# Fitting a nanobody to a bacterial PIN-family toxin

How does a binder cover exposed hydrophobic side chains while satisfying the charged groups beside them? A largely helical site on a putative bacterial PIN-family toxin poses this problem, mixing leucines and aromatic rings with glutamates and lysines. All structures here, and all verdicts on binding, are computed rather than measured.

Target: MGSVKVRSVVIDTNVLVSALLFGGVPGKLIPLWKGRMIRPKASKEIIDEYLRVLAYPKLQLSEEEINFLLYYEILPYFEIVRIKEGPTLVVKDPSDDKFIRCAQAAGARIIISGDQHLLKLSPYLKIQILSPSDFLAQQERA

Starting nanobody: QVQLQESGGGLVQAGGSLRLSCAASGSTLGNGLVGWYRQAPGKQREFVAISRAGQTSYAGSVKGRFTISRDNAKNTVYLQMNSLEPEDTAVYYCNVPHPWQKYWGQGTQVTVSA

The predicted pose of the binder on its target:
Amino acid sequence: MGSVKVRSVVIDTNVLVSALLFGGVPGKLIPLWKGRMIRPKASKEIIDEYLRVLAYPKLQLSEEEINFLLYYEILPYFEIVRIKEGPTLVVKDPSDDKFIRCAQAAGARIIISGDQHLLKLSPYLKIQILSPSDFLAQQERA
Amino acid sequence: QVQLQESGGGLVQAGGSLRLSCAASGSTLGNGLVGWYRQAPGKQREFVAISRAGQTSYAGSVKGRFTISRDNAKNTVYLQMNSLEPEDTAVYYCNVPHPWQKYWGQGTQVTVSA
Repeated sequence: MGSVKVRSVVIDTNVLVSALLFGGVPGKLIPLWKGRMIRPKASKEIIDEYLRVLAYPKLQLSEEEINFLLYYEILPYFEIVRIKEGPTLVVKDPSDDKFIRCAQAAGARIIISGDQHLLKLSPYLKIQILSPSDFLAQQERA
Repeated sequence: QVQLQESGGGLVQAGGSLRLSCAASGSTLGNGLVGWYRQAPGKQREFVAISRAGQTSYAGSVKGRFTISRDNAKNTVYLQMNSLEPEDTAVYYCNVPHPWQKYWGQGTQVTVSA
């Protein structure tokens, strides 16, 4: 009975959508969360953004397809955390605040993102921001 | 860019079976989302079946009769259609993973006679 640490992660929207629709390197995250080898965390604001992007007309996903992704691939594995009153975040790019706030609220030390704006913030306080490939390489060593 | 070639359609009597194939190039199936859709004359395109990483979902009208599958080595998606009914008559289209849009081919006609 060793000390096995299952790491909590926050996944940015483009990584989530790429994993679900295209697969590739981001897609390798899905076996990890389905196998409970990582613990994805999201807030309501993040889930709302996931659904908004999945609903983009150019993706041509039906409501049935979006519900399939939500109820079979996301919600059974993601812990939805409440954003609590806490320190004011001073981030000049408001579109990124939701991921940092979620990581802080969930006690997650990792954000997985391909967005250079987020990646350049790493480390943000105690939070590492990693690309999908860097995270996967790190996960293999853990 | 992504190219899709659907095949395997045809004329079949009610109760019969067909297996549709969709060969893809320019996109790798992997464990991404794949699906089948159909469009009858004068109707909107409707969802038939989707699959992602071993999970599947079917339209209620085809559940239990149709099976979606994939062969990653051939980069091909399949739809096995059993117990066909005249209401299944349509052009069938597949799609394969691409992060930001679906791609459609010419489709394959399925006609089910009474």

Numbering is sequential along each chain and follows no antibody scheme. Replacements are always in the nanobody, and each variant is built from and compared with the best design so far.

## CDR3 and the flanks of CDR1 and CDR2

Problem: Lys102 lies against target Gln60, hydrogen-bonds to its backbone and forms a salt bridge with target Glu65. What does p.Lys102Gln do?

Solution: Predicted binding is reduced, and Lys102 stays. The model cannot place this variant reliably, but a shorter, neutral side chain probably serves those partners less well.

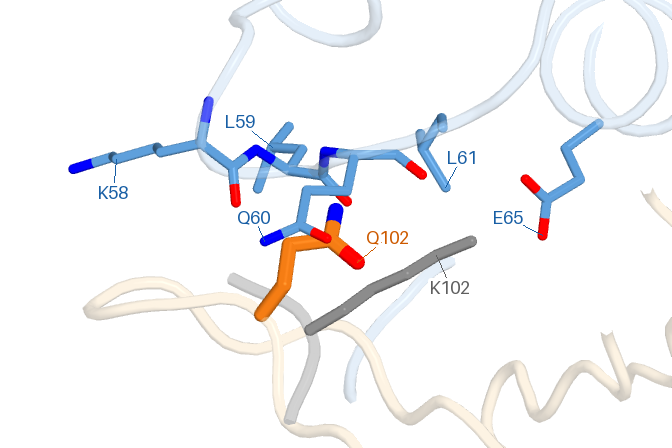
p.Lys102Gln overlaid on the earlier pose near target Gln60 and Glu65, with the old side chain gray, the new one orange and the target blue. These views use one predicted model apiece and draw its polar contacts as dashes; the discussion ignores those that don't recur across predictions.

Problem: Gly32 makes no steady contact, while Arg52 meets target Leu20 and Phe68 and pairs with Glu73. How does p.Gly32Asn with p.Arg52Phe fare?

Solution: The variant is a poorer predicted binder and is dropped. Its pose is uncertain; losing the salt bridge may matter, though either replacement could be responsible.

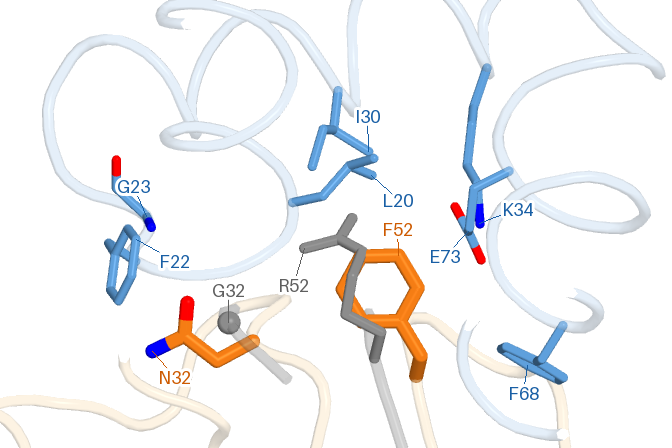
p.Arg52Phe and p.Gly32Asn, with target Leu20, Phe22, Phe68 and Glu73.

Problem: Ala59 only grazes target Glu64. What follows from p.Ala59Val?

Solution: Predicted binding is essentially unchanged, so alanine remains. Valine finds no steady partner, suggesting a peripheral position, although nanobody Trp100 gains contact with target Phe22.

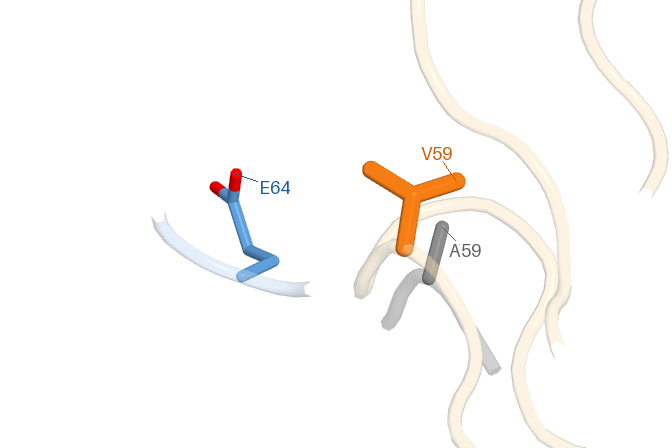
p.Ala59Val beside target Glu64.

Problem: Asn31 has no steady partner, and Ser57 rests on target Phe68. What about p.Asn31Asp with p.Ser57Tyr?

Solution: Computed binding goes up, and both are carried forward. Asp31 brushes target Gly23, Gly24 and Gly27, while Tyr57 lies against target Glu64 and Phe68. The ring plausibly covers more surface, but neither replacement is tested alone.

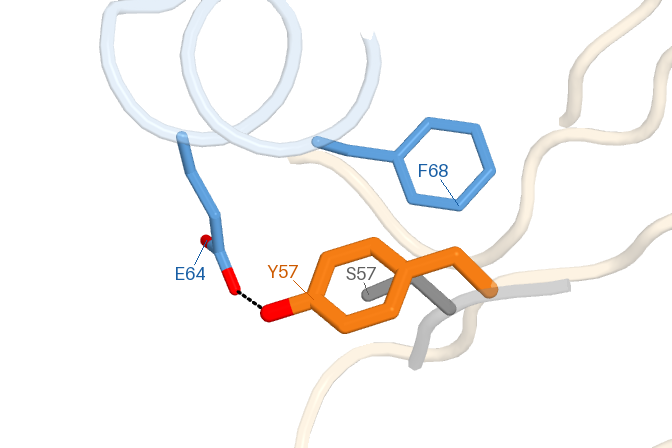
p.Ser57Tyr with target Glu64 and Phe68.

Problem: Lys102 now touches target Leu59 as well as Gln60 and Glu65. Does p.Lys102Arg change anything?

Solution: The prediction is about level, and lysine stays. Arginine keeps the salt bridge and adds a hydrogen bond to the backbone of target Leu59. Either long, positive side chain seems to suit.

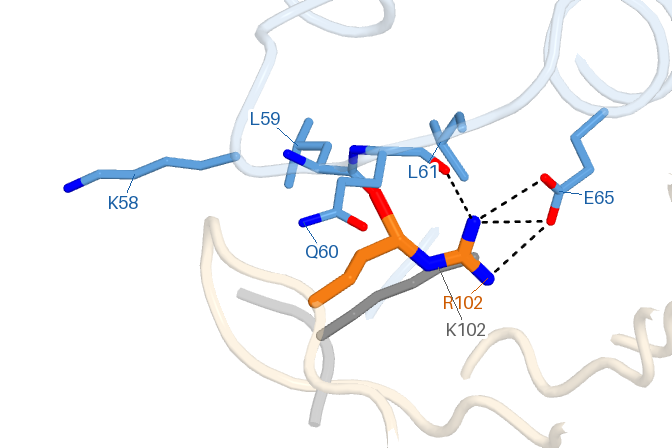
p.Lys102Arg among target Leu59, Gln60 and Glu65.

Problem: Gln55 in CDR2 only skims target Lys34, Tyr72 and Glu73. What happens with p.Gln55Ser?

Solution: Predicted binding is improved, and Ser55 is kept. It hydrogen-bonds to target Lys34 and Glu73, probably because a small polar group fits beside both charges. Elsewhere, nanobody Tyr57 reaches target Tyr72, while nanobody Lys102 loses its salt bridge.

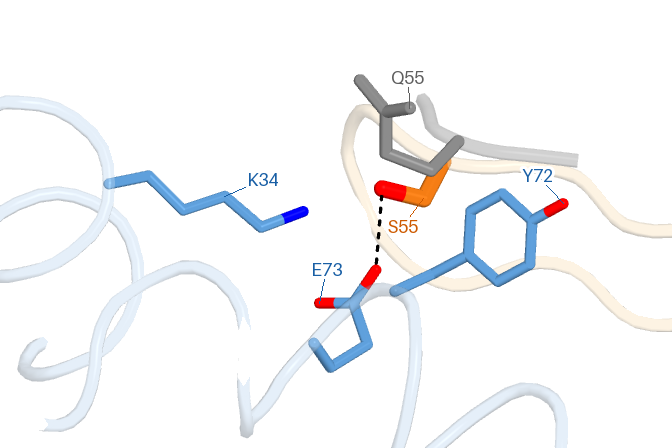
p.Gln55Ser with target Lys34, Tyr72 and Glu73.

## Around target Leu21 and Phe22

Problem: Leu33 in CDR1 sits against target Leu21, and their backbones share a hydrogen bond. How does p.Leu33Ala fare?

Solution: Computed binding goes down sharply, and the variant is set aside. No reliable pose emerges. Reduced hydrophobic contact may be costly in this particular sequence.

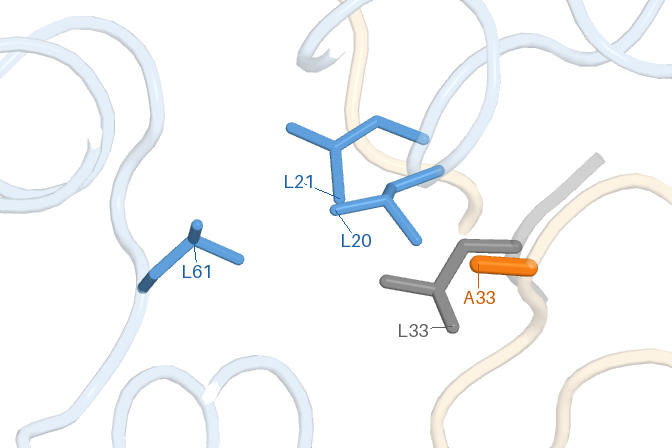
p.Leu33Ala near target Leu20, Leu21 and Leu61.

Problem: Pro99 in CDR3 leans on target Phe22. What does p.Pro99Asp do?

Solution: It comes out ahead in the prediction and is retained. Asp99 hardly meets Phe22, but nanobody Tyr37 gains hydrogen bonds to target Ser62, and nanobody Ser55 reaches target Phe68. Nanobody Trp100 loses contact with target Lys58. Removing proline's constraint may let the interface settle differently.

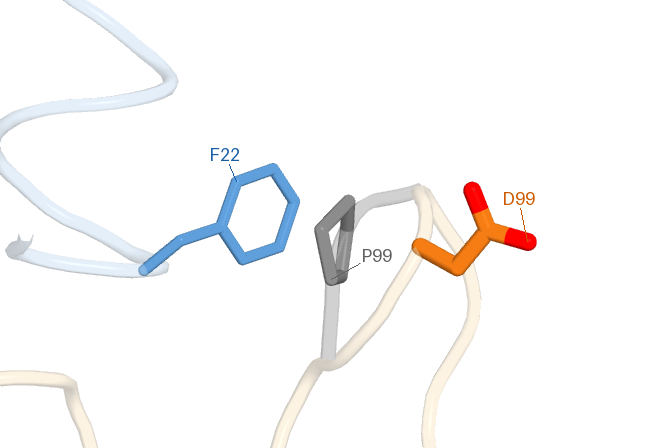
p.Pro99Asp beside target Phe22.

Problem: Leu33 still holds target Leu21, and Gly54 in CDR2 has no steady contact. What comes of p.Leu33Ala with p.Gly54Glu?

Solution: This is a better predicted binder, and both replacements are kept. Ala33 preserves the packing and backbone hydrogen bond with Leu21, while Glu54 finds no steady partner. The contacts do not explain the reversal; Glu54, the newly present Asp99 or both may change what position 33 tolerates.

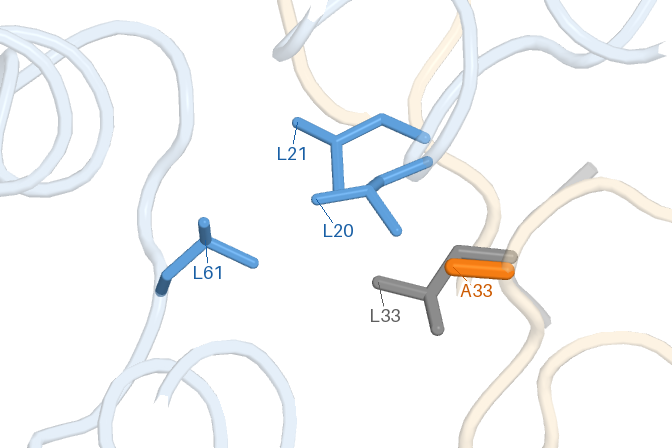
p.Leu33Ala with target Leu20, Leu21 and Leu61.

## The target's Phe68 and Val17 patches

Problem: Arg52 lies along target Leu20, Ile30 and Phe68 and pairs with Glu73, close to the like charge of target Lys34. What about p.Arg52Tyr?

Solution: The variant is far less likely to bind, by the model, and is discarded. Its placement is unresolved. Arginine probably supplies a mix of packing and charge pairing that an aromatic ring cannot.

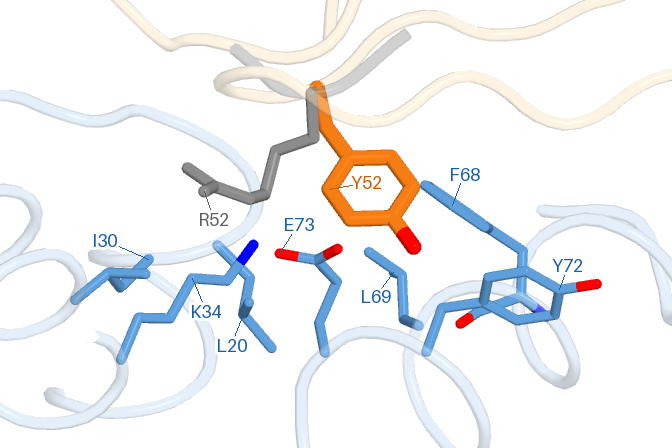
p.Arg52Tyr overlaid on the earlier pose, with target Leu20, Lys34, Phe68 and Glu73.

Problem: Thr56 just brushes target Phe68. What if p.Thr56Leu accompanies p.Arg52Tyr, which replaces the partner of target Glu73?

Solution: Predicted binding is again greatly reduced, and neither is kept. There is no dependable pose, and losing arginine may be explanation enough.

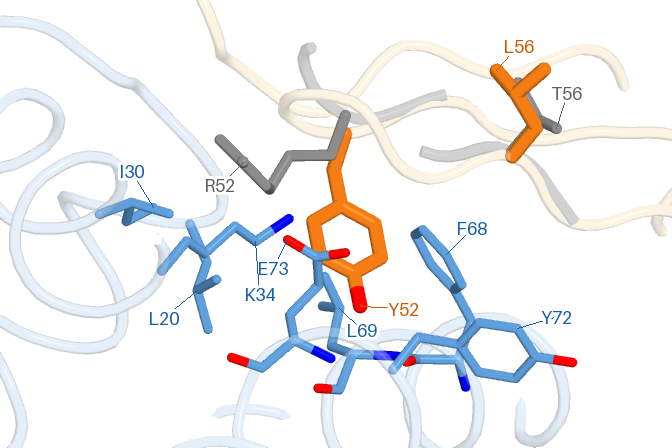
p.Arg52Tyr and p.Thr56Leu overlaid on the earlier pose near target Phe68, Tyr72 and Glu73.

Problem: Trp100 in CDR3 spans target Asn14, Val17, Phe22, Val53 and Leu59. How does p.Trp100Phe compare?

Solution: It comes out far behind in the prediction, so tryptophan stays. Phenylalanine retains only the Phe22 contact, suggesting that the smaller ring cannot fill this mostly hydrophobic patch.

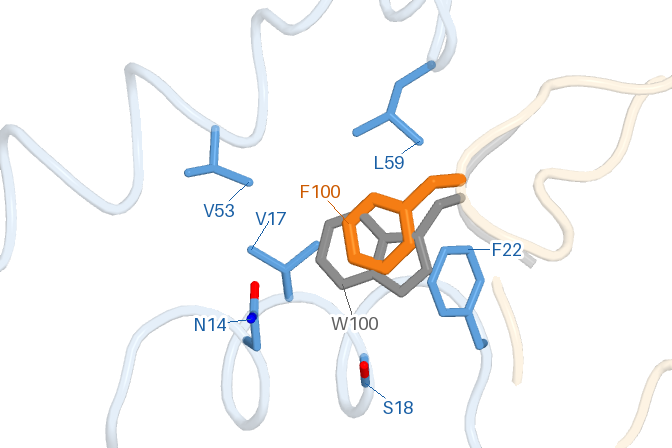
p.Trp100Phe among target Asn14, Val17, Phe22, Val53 and Leu59.

Problem: Ser55 bonds to target Lys34 and Glu73 and touches Phe68, while His98 grazes target Phe22. What do p.Ser55Leu and p.His98Phe do together?

Solution: Computed binding falls steeply, and both are dropped. Leu55 keeps only the Phe68 contact, Phe98 still grazes Phe22, and nanobody Tyr37 gains packing against target Ser62. The lost hydrogen bonds are a likely cause, though Phe98 may contribute.

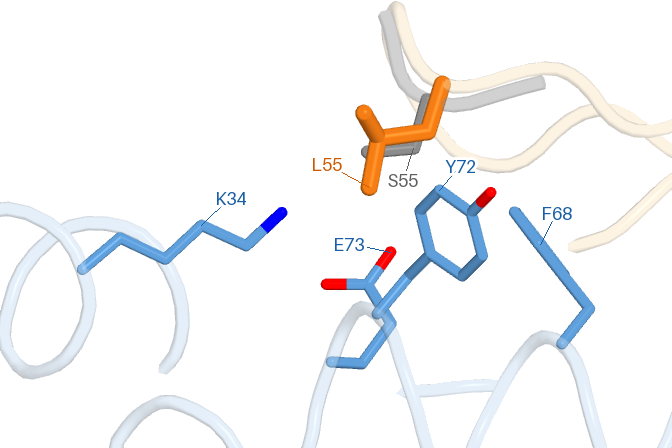
p.Ser55Leu with target Lys34, Phe68 and Glu73.

Problem: Thr56 sits at the fringe of target Phe68. What is the effect of p.Thr56Ala?

Solution: Predicted binding holds about steady, and threonine remains. Alanine makes the same glancing contact, so the hydroxyl appears to add little.

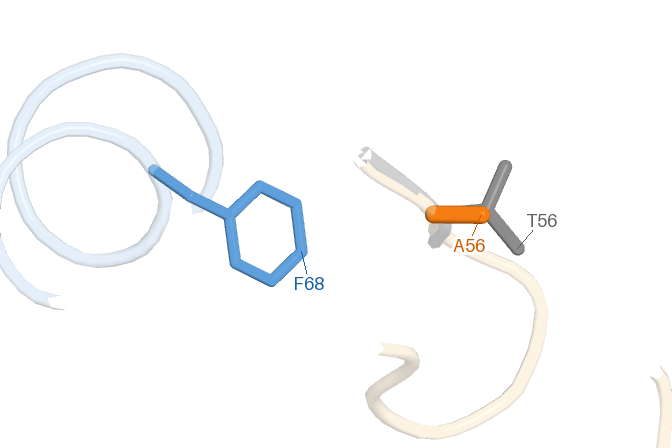
p.Thr56Ala beside target Phe68.

Problem: Ser55 bridges target Lys34 and Glu73. How does p.Ser55Arg fare?

Solution: The variant is a much poorer predicted binder, so serine stays. The model settles on no clear pose. Arginine could in principle pair with Glu73, but it may crowd the site or repel Lys34.

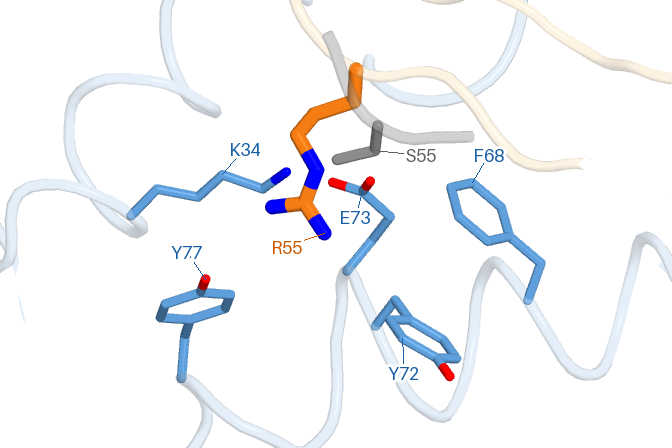
p.Ser55Arg near target Lys34, Tyr72, Glu73 and Tyr77.

Problem: Pro97 rests against target Leu21 and Phe22, and Trp100 covers the patch around target Val17. What about p.Pro97Arg with p.Trp100Met?

Solution: Computed binding goes down markedly, and neither is adopted. The pose is uncertain. Putting a charge against hydrophobic residues and removing the broad ring could each do harm.

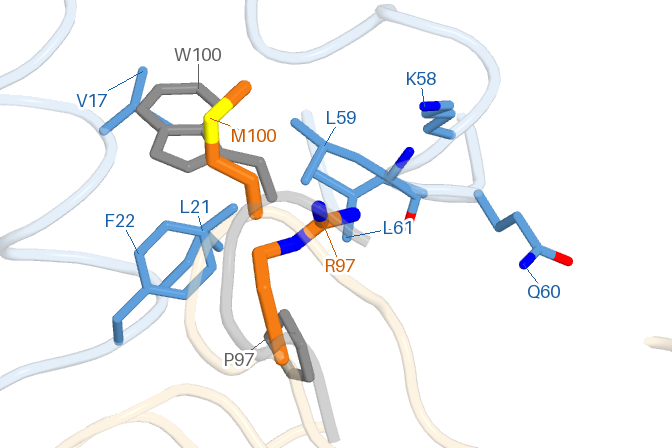
p.Trp100Met and p.Pro97Arg overlaid on the earlier pose, with target Val17, Leu21, Phe22 and Leu59.

Problem: Thr56 makes only light contact with target Phe68. What does p.Thr56Ile do?

Solution: It comes out behind in the prediction, and threonine stays. Isoleucine touches Phe68 just as lightly, so the contacts leave this result unexplained.

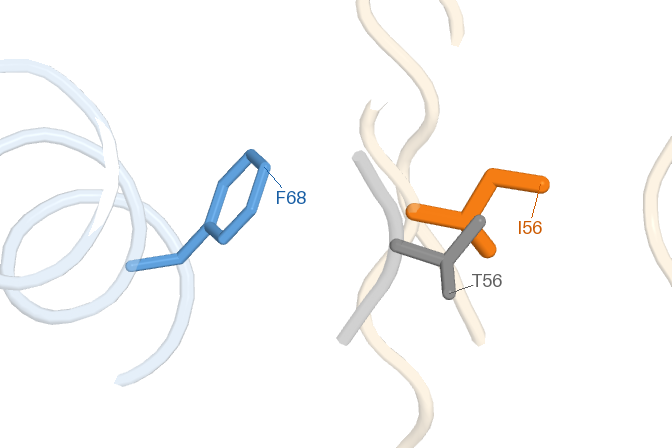
p.Thr56Ile beside target Phe68.

## The whole interface

The best design overall carries p.Asn31Asp, p.Leu33Ala, p.Gly54Glu, p.Gln55Ser, p.Ser57Tyr and p.Pro99Asp. It is a far better predicted binder than the starting nanobody, and its interface is modelled with confidence.

Final nanobody: QVQLQESGGGLVQAGGSLRLSCAASGSTLGDGAVGWYRQAPGKQREFVAISRAESTYYAGSVKGRFTISRDNAKNTVYLQMNSLEPEDTAVYYCNVPHDWQKYWGQGTQVTVSA

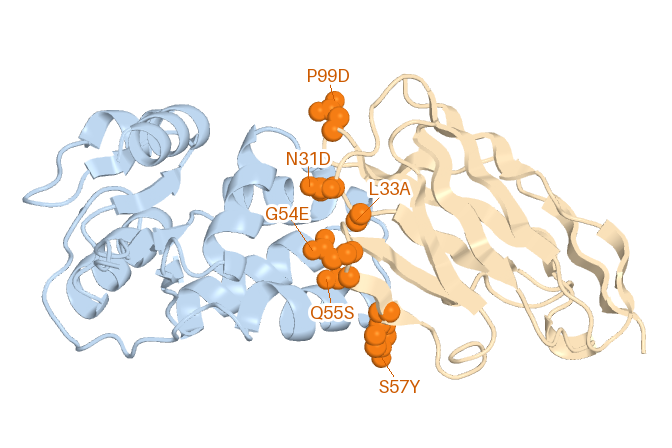
The final complex, with the target pale blue, the nanobody pale orange and side chains that differ from the start as orange spheres.

In CDR3, the predictions favor a broad tryptophan ring at 100 for the patch around target Val17, and lysine or arginine at 102 near target Gln60 and Glu65. Aspartate is preferred to proline at 99. Nanobody Pro97 covers target Leu21 and Phe22, while position 33 in CDR1 bonds to the Leu21 backbone, with a preferred size that seems to depend on the surrounding sequence.

In CDR2, they favor arginine at 52 to pair with target Glu73, and a small polar residue at 55 to bridge target Lys34 and Glu73. Nanobody Tyr57, introduced together with Asp31, covers target Phe68 and Tyr72. Framework residues Tyr37, Phe47 and Trp104 add contacts but are never varied.

The predictions argue against an aromatic ring at 52, bulk at 55, isoleucine at 56, a smaller side chain at 100 and neutral glutamine at 102. Overall, they favor covering this target's hydrophobic patches while giving the neighboring charges polar partners.